# Mutating a minibinder against a PcfJ-like protein

The target was a PcfJ-like protein from Eubacteriales.

Target sequence: MEYRGYLDMCRRMGYDMKNSFVLYPKDLQKSYDKTARRYGQKIDTLTKRDFAAVYLQLSGRLDFEKDGLKIVYPDTPDDIVAEGNALHHCVGSYVERVAEEECIILFLRRCADECKPFYTIEVRGQEVVQIRGAGNCGMMPEVEAFVAAWKQRALCAPLPAAAA

Starting binder: NQEAIREAIRLMLRILEAGGSSQARRDFIKVLRDFLSSGGPITEKQLRLMMIIFPNILEEEELEEEIEEEQQ

Predicted structure:
Amino acid sequence: MEYRGYLDMCRRMGYDMKNSFVLYPKDLQKSYDKTARRYGQKIDTLTKRDFAAVYLQLSGRLDFEKDGLKIVYPDTPDDIVAEGNALHHCVGSYVERVAEEECIILFLRRCADECKPFYTIEVRGQEVVQIRGAGNCGMMPEVEAFVAAWKQRALCAPLPAAAA
Amino acid sequence: NQEAIREAIRLMLRILEAGGSSQARRDFIKVLRDFLSSGGPITEKQLRLMMIIFPNILEEEELEEEIEEEQQ
């Protein structure tokens, strides 16, 4: 239990899991305690890193623009929080789920006003799980048409979980 | 400017390839190489994401080196 917890923290922190000094500490309790302190101090930074890696690995694959609407990727967890605040929904709570690769959050924006939140999209695997506008409103017809075209173009093949 | 973006990525690769061999470093090297080899345009947004990840990889190497020093 403690050894697995130690190794899990090392893996999340990005240490070389084939490095014998990492795998076989001389004093497990001391190494665990030190690693746990570093992990707690860095958890926000690690979340930012893992979050960025998700969108980098999409490699523009989910990009799409049609009829004045476009898909926009968040850069940081703060972008997801800001989206939820602007649209008055709780998408901000999804930051850890994205960093842990449980889902992907994308923004649907108007091309003429890319900085103004419009709709938020949740994707799991190859499925659009949810699309929410202001106050959790449903899709208007132009948004429905955009999403249908986007799904057909972008979600017809598996998303790369590993770098492709 | 594509040439500037690609040069920034090549610099990051040079630095990463000169250092340690953590899993995060190896994974990131592969991602950067794949971007360079793809031949398609690399966006400023993609570079910005790389710049978020890159310093974290270097800091992790420094922490790992401290573990090795403590155990020698």
């Amino acid at each position: 239990m403690e050894y697995r917890g130690y190794l899990d923290m090392c893996r999340r922190m990005g240490y070389d899991m084939k490095n014998s000094f990492v795998l076989y500490p001389k004093d497990l309790q001391k190494s665990y305690d030190k690693t746990a302190r570093r992990y707690g101090q860095k958890i926000d930074t690690l979340t930012k890193r893992d979050f960025a890696a998700v969108y980098l690995q999409l490699s523009g694959r989910l990009d799409f623009e049609k009829d004045g609407l476009k898909i926009v990727y968040p850069d940081t967890p703060d972008d997801i929080v800001a989206e939820g605040n602007a649209l008055h929904h709780c998408v901000g709570s999804y930051v850890e789920r994205v960093a842990e690769e449980e889902c992907i959050i994308l923004f649907l924006r108007r091309c003429a006003d890319e900085c103004k939140p419009f709709y938020t999209i949740e994707v799991r695997g190859q499925e659009v799980v949810q699309i929410r506008g202001a106050g959790n409103c449903g899709m208007m017809p132009e948004v429905e048409a955009f999403v249908a075209a986007w799904k057909q173009r972008a979600l017809c093949a598996p998303l790369p979980a590993a770098a492709a | 400017n594509q040439e500037a973006i690609r040069e920034a990525i090549r610099l990051m690769l040079r630095i990463l390839e000169a250092g340690g061999s953590s899993q995060a470093r190896r994974d990131f090297i592969k991602v950067l190489r794949d971007f360079l080899s793809s031949g398609g345009p690399i966006t400023e947004k993609q570079l910005r994401l790389m710049m978020i990840i890159f310093p974290n990889i270097l800091e992790e190497e420094e922490l790992e080196e401290e573990i090795e020093e403590e155990q020698q």

All structures and binding effects below were computed, not measured.

## 1. E62A/Q71N

Mutant: E62A/Q71N; predicted classification: affinity-enhancing. Binder position 62 made no steady contact either way. The shorter Asn71 still packed on target Phe21 and Pro25 and hydrogen-bonded to the Lys26 backbone, while binder Ile67, Glu68 and Gln72 gained contacts. The helix end may have settled more snugly, though neither mutation was tested alone. This became the parent.

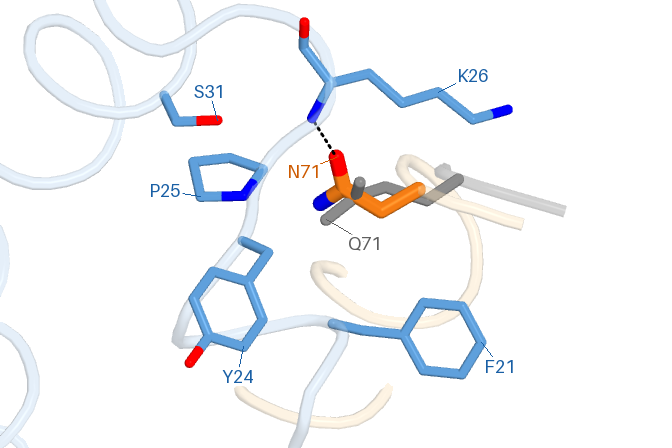
Q71N near target Phe21, Pro25 and Lys26, with the old side chain gray, the new one orange and target residues blue. The close-ups each come from a single predicted structure, whose polar contacts are dashed; the description keeps to bonds found in a majority of the models.

## 2. I53F/I67E/E68Y

For the I53F/I67E/E68Y variant, predicted affinity fell sharply relative to the parent. Binder Ile53 had rested on target Ala52 and Ala53, Ile67 on Tyr15 and Val22, and Glu68 on Asn19 and Phe21. No reliable binding mode emerged, so crowding by Phe53 or a misplaced charge at 67 are only guesses.

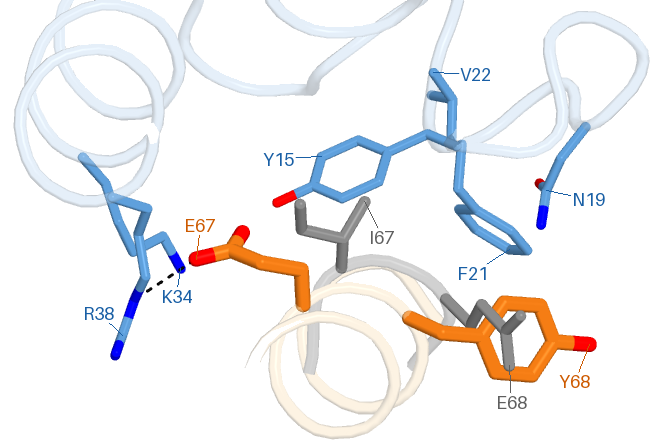
I67E/E68Y near target Tyr15, Asn19, Phe21 and Val22.

## 3. E70R

The E70R variant was predicted to bind the target worse. Binder Glu70 had formed a salt bridge with target Lys34. Arg70 put a positive charge beside that same lysine, so repulsion was the likely cause.

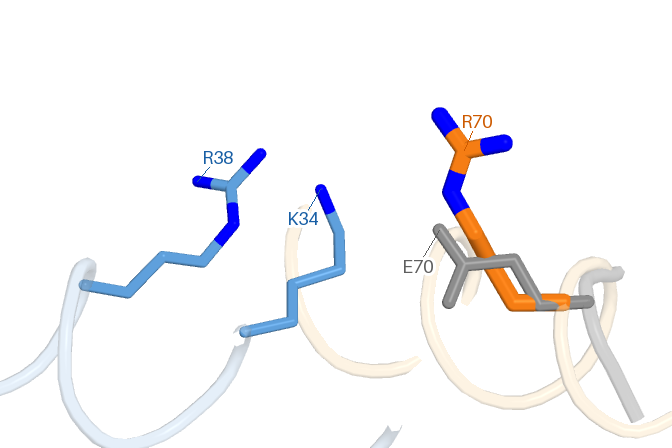
E70R beside target Lys34 and Arg38.

## 4. N56L

N56L probably improved binding, according to the prediction. Binder Asn56 had touched only target Arg49, whereas leucine packed on Thr45, Lys48 and Arg49, and the binder shifted position. Lysine and arginine have long hydrocarbon stems beneath their charges, which presumably suited a nonpolar partner. This became the parent.

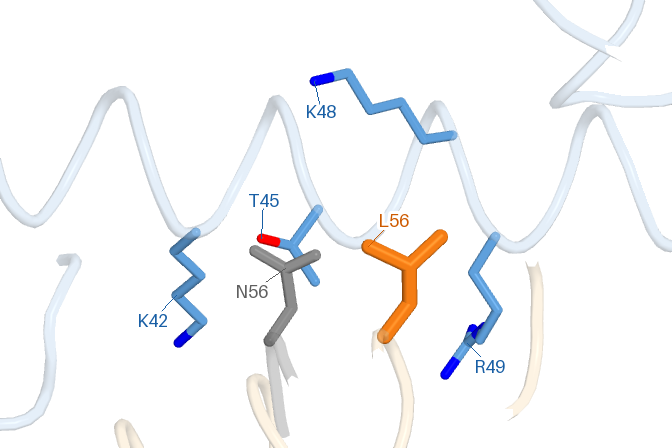
N56L among target Lys42, Thr45, Lys48 and Arg49.

## 5. S21N/D34A/M50L

S21N/D34A/M50L seemed to diminish computed affinity greatly. Of these binder residues, only Met50 had steadily touched the target, at Leu56. Branched leucine may have fitted poorly, or the other mutations may have disturbed the fold; without a dependable modelled complex, the cause stayed open.

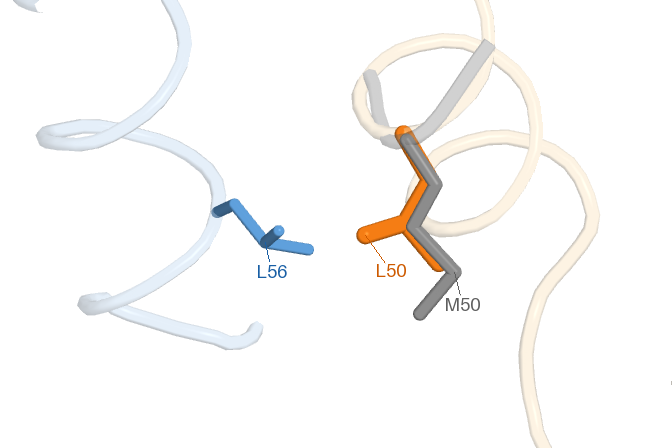
M50L near target Leu56, with the mutant overlaid on the parent's pose.

## 6. K45R/E59I/L63I

Mutant: K45R/E59I/L63I; predicted classification: affinity-enhancing. Binder Arg45 kept the salt bridge to target Asp75, while its backbone hydrogen-bond partner changed from Tyr73 to Pro74. Ile59 gave up glutamate's hydrogen bonds to target Gln41 and Thr45 but still packed on Thr45, and Ile63, like leucine, lay against Gln41 and Lys42. Nonpolar packing at 59 may have helped, but the credit could not be divided. All three were carried forward into the new parent.

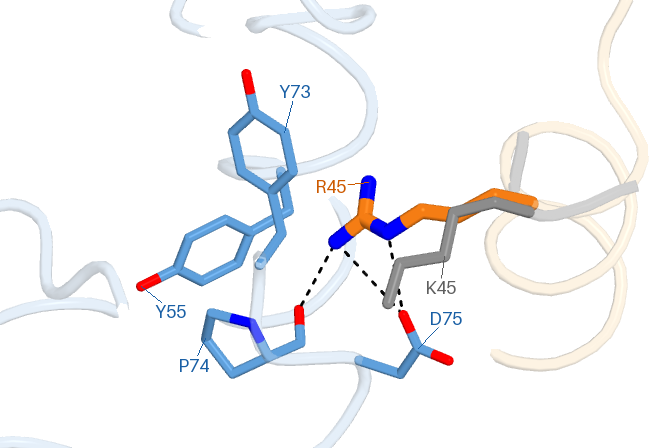
K45R near target Tyr73, Pro74 and Asp75.

## 7. L56S/I63E/E64Q

For the L56S/I63E/E64Q variant, predicted affinity fell. Binder Ser56 reached only target Arg49, losing Thr45 and Lys48. In a shifted pose, Glu63 formed salt bridges with target Arg38 and Lys42, while Gln64 exchanged its Lys42 salt bridge for contacts with Asp16 and Val22. The new polar contacts apparently did not repay the lost packing.

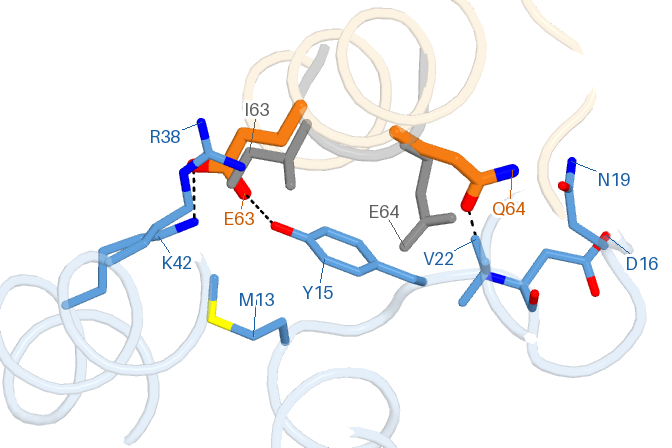
I63E/E64Q near target Asp16, Arg38 and Lys42, with the parent overlaid on the new pose.

## 8. F35W

The F35W variant was predicted to bind about as well as the parent. Binder Trp35 kept phenylalanine's packing on target Leu56 and also reached Ser59. There seemed to be room for a larger ring but little reward, and Phe35 stayed.

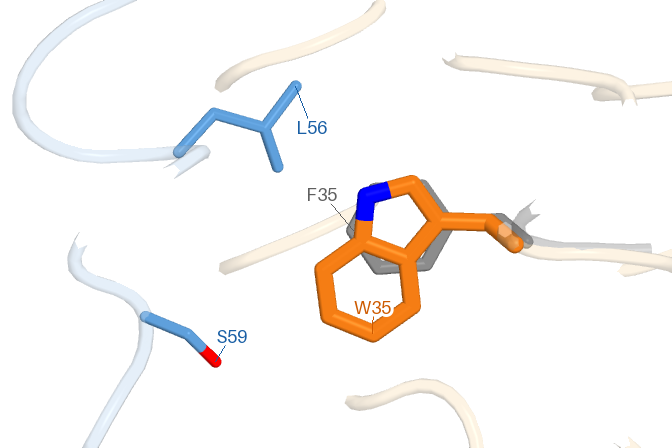
F35W beside target Leu56 and Ser59.

## 9. E60R

E60R probably impaired binding severely, by the calculation. Binder Glu60 had packed on target Leu46, near Lys42 and Arg49, and had paired with Arg49 in earlier designs. The mutant could not be placed with confidence, but a long, positive side chain plausibly clashed with these basic neighbours.

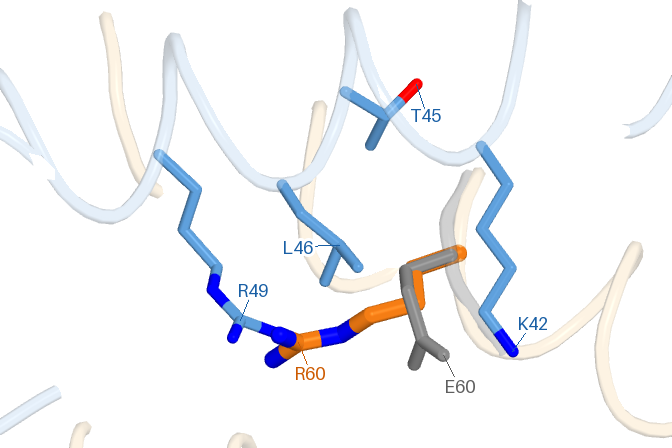
E60R near target Lys42, Leu46 and Arg49, with the mutant overlaid on the parent's pose.

## 10. E70V

E70V seemed to leave predicted affinity intact. Binder Val70 lost glutamate's salt bridges to target Lys34 and Arg38 and its hydrogen bond to Tyr15, but still packed on that ring. Together with E70R, this suggested that avoiding positive charge here mattered more than keeping the salt bridges. The parent retained Glu70.

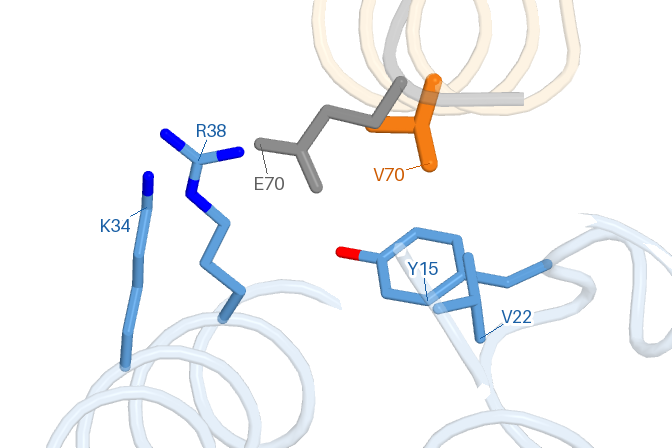
E70V near target Tyr15, Lys34 and Arg38.

## 11. R48K/L56E/Q72F

Mutant: R48K/L56E/Q72F; predicted classification: strongly affinity-reducing. Binder Lys48 preserved the salt bridge to target Asp75, and Phe72 found Phe21 where glutamine had only grazed Asn19. Glu56 gained a salt bridge to target Lys42 but lost leucine's packing on Lys48. Putting a charge into that packing site was a plausible cause, although it was not isolated.

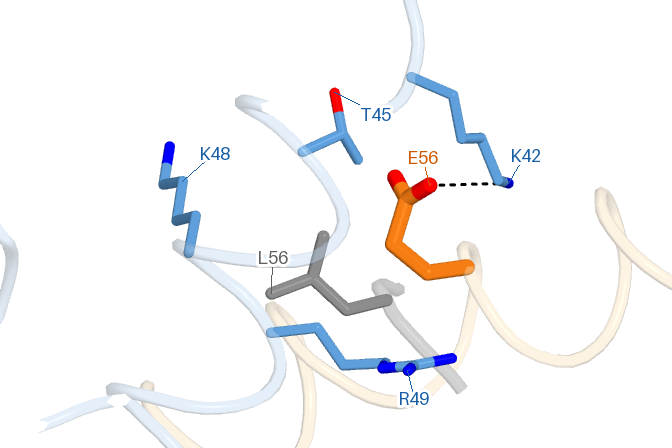
L56E among target Lys42, Thr45, Lys48 and Arg49.

## 12. I53H/E64K

For the I53H/E64K variant, predicted affinity dropped steeply. Binder His53 hydrogen-bonded to the target's Arg49 backbone and still touched Ala53, but lost isoleucine's packing on Ala52 and Leu56. Lys64 forfeited the salt bridge to target Lys42 and found no steady partner. Either the polar ring on a nonpolar patch or the charge reversal could have been responsible.

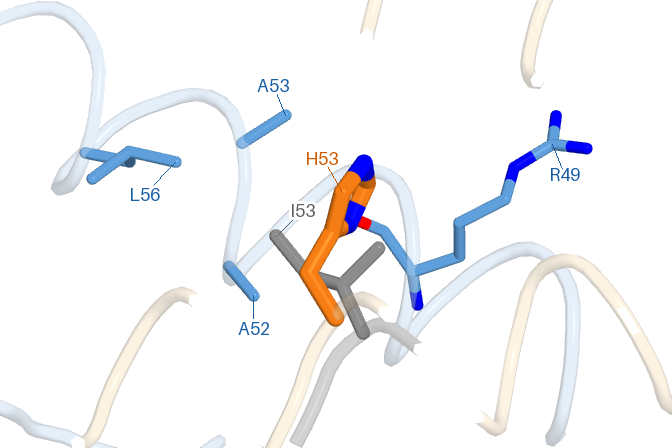
I53H near target Arg49, Ala52, Ala53 and Leu56.

## 13. R25G/R45K/L56N

The R25G/R45K/L56N variant was predicted to bind worse. Binder Lys45 still paired with target Asp75, while Asn56 lost contact with Lys48, consistent with the earlier gain from leucine. Binder position 25 made no steady contact, though glycine could have loosened its helix.

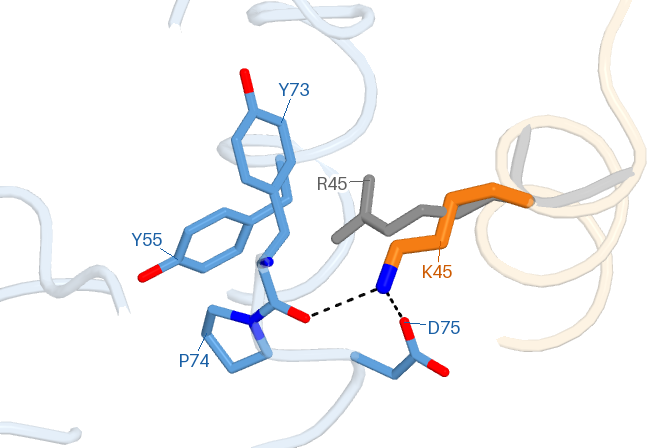
R45K near target Tyr73, Pro74 and Asp75.

## 14. R45P/E70G

R45P/E70G probably impaired binding in the model. Binder Pro45 lost all of arginine's contacts with target Tyr73, Pro74 and Asp75. Gly70 lost its salt bridges and merely brushed target Tyr15 and Asn19. Since valine had been tolerated at 70, suspicion leaned toward position 45, but both proline and glycine can weaken helices.

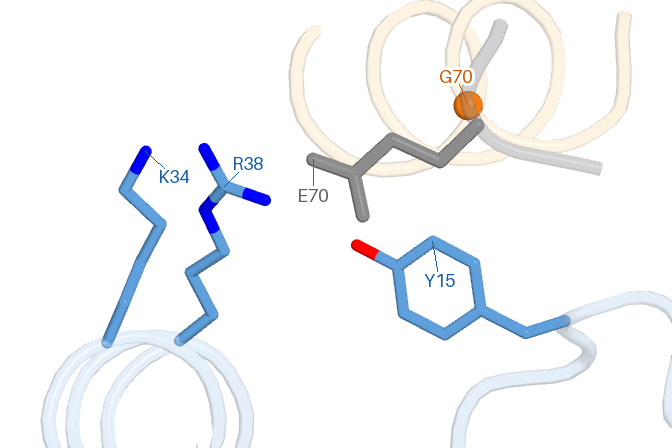
E70G near target Tyr15, Lys34 and Arg38.

## 15. A24S/L49Y

A24S/L49Y seemed to leave computed affinity unchanged. Binder Ser24 hydrogen-bonded to target Arg49, which alanine had hardly reached. Tyr49 kept leucine's packing on target Ala52, Tyr55, Leu56 and Asp75, adding Tyr73 and a hydrogen bond to the Pro74 backbone. Meanwhile binder Arg45 swapped Pro74 and Asp75 for Ser59 and Asp63, so gains and losses may have cancelled. The parent was kept.

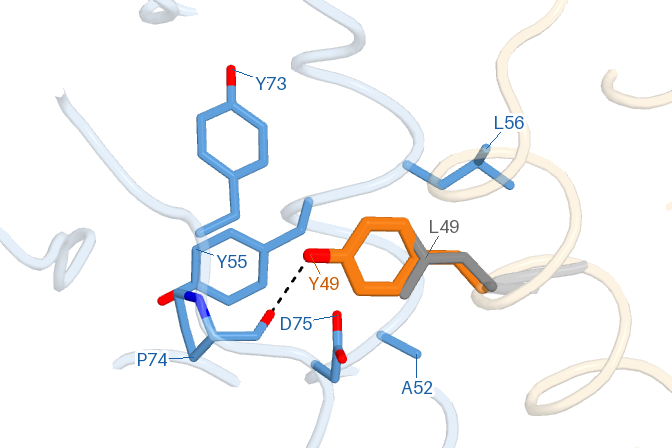
L49Y among target Ala52, Tyr55, Leu56, Tyr73, Pro74 and Asp75.

## 16. F35R/R48L/N71D

Mutant: F35R/R48L/N71D; predicted classification: affinity-reducing. Binder Arg35 scarcely touched target Leu56, where phenylalanine had packed, and Leu48 could not keep the Asp75 salt bridge. Asp71 left target Tyr15, Asp16 and Asn19 to pair with Arg37 and Arg38. Those new charge pairs apparently did not offset the losses.

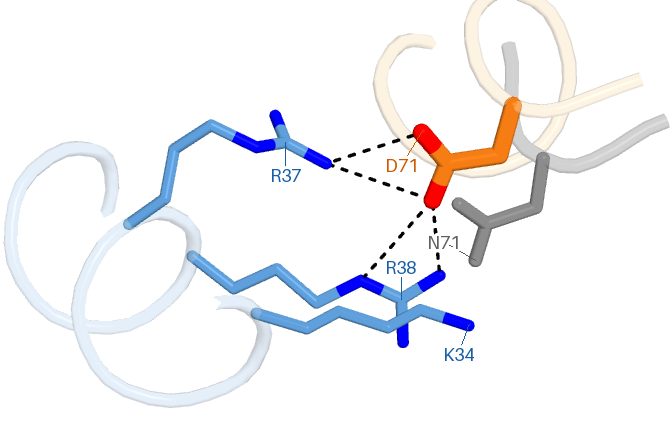
N71D near target Lys34, Arg37 and Arg38, with the parent overlaid on the new pose.

## What the predictions favor

The best design was mutant 6, carrying K45R/N56L/E59I/E62A/L63I/Q71N. It was predicted to bind far better than the starting binder, with a confidently modelled interface.

Final binder: NQEAIREAIRLMLRILEAGGSSQARRDFIKVLRDFLSSGGPITERQLRLMMIIFPLILIEEAIEEEIEEENQ

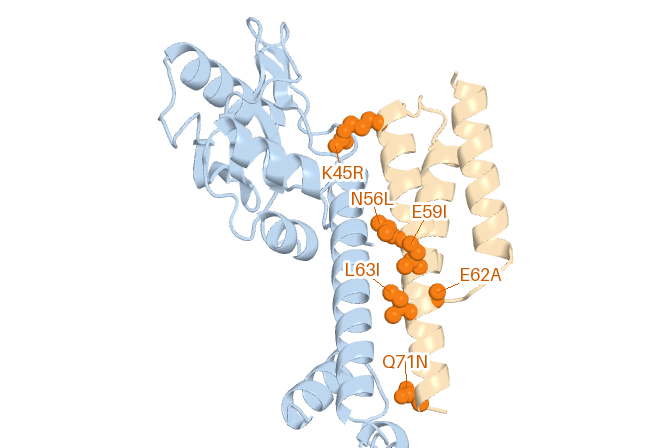
The final complex, with the target pale blue, the binder pale orange and mutated side chains as orange spheres.

The predictions favored nonpolar packing along the target's helix, supplied mostly by the binder's third helix. Binder Leu56, against target Thr45, Lys48 and Arg49, was the only gain isolated by a single mutation. Binder Phe35, Leu49, Met50 and Ile53 covered the patch around target Ala52 and Leu56, with Trp35 and Tyr49 tolerated. Binder Ile59, Ile63 and Ile67 continued the packing toward target Tyr15.

Complementary charges completed the modelled interface: binder Arg45 and Arg48 faced target Asp75, while Glu64, Glu66 and the replaceable Glu70 faced target Lys42, Arg38 and Lys34. Binder Asn71 hydrogen-bonded to the backbone of target Asp16.

The clearest things to avoid were arginine at binder position 60 or 70 and polar residues at 56. Rings at 53, lysine at 64 and proline at 45 were also suspect, though tested only in combination. Extra salt bridges did not rescue mutants that gave up nonpolar packing.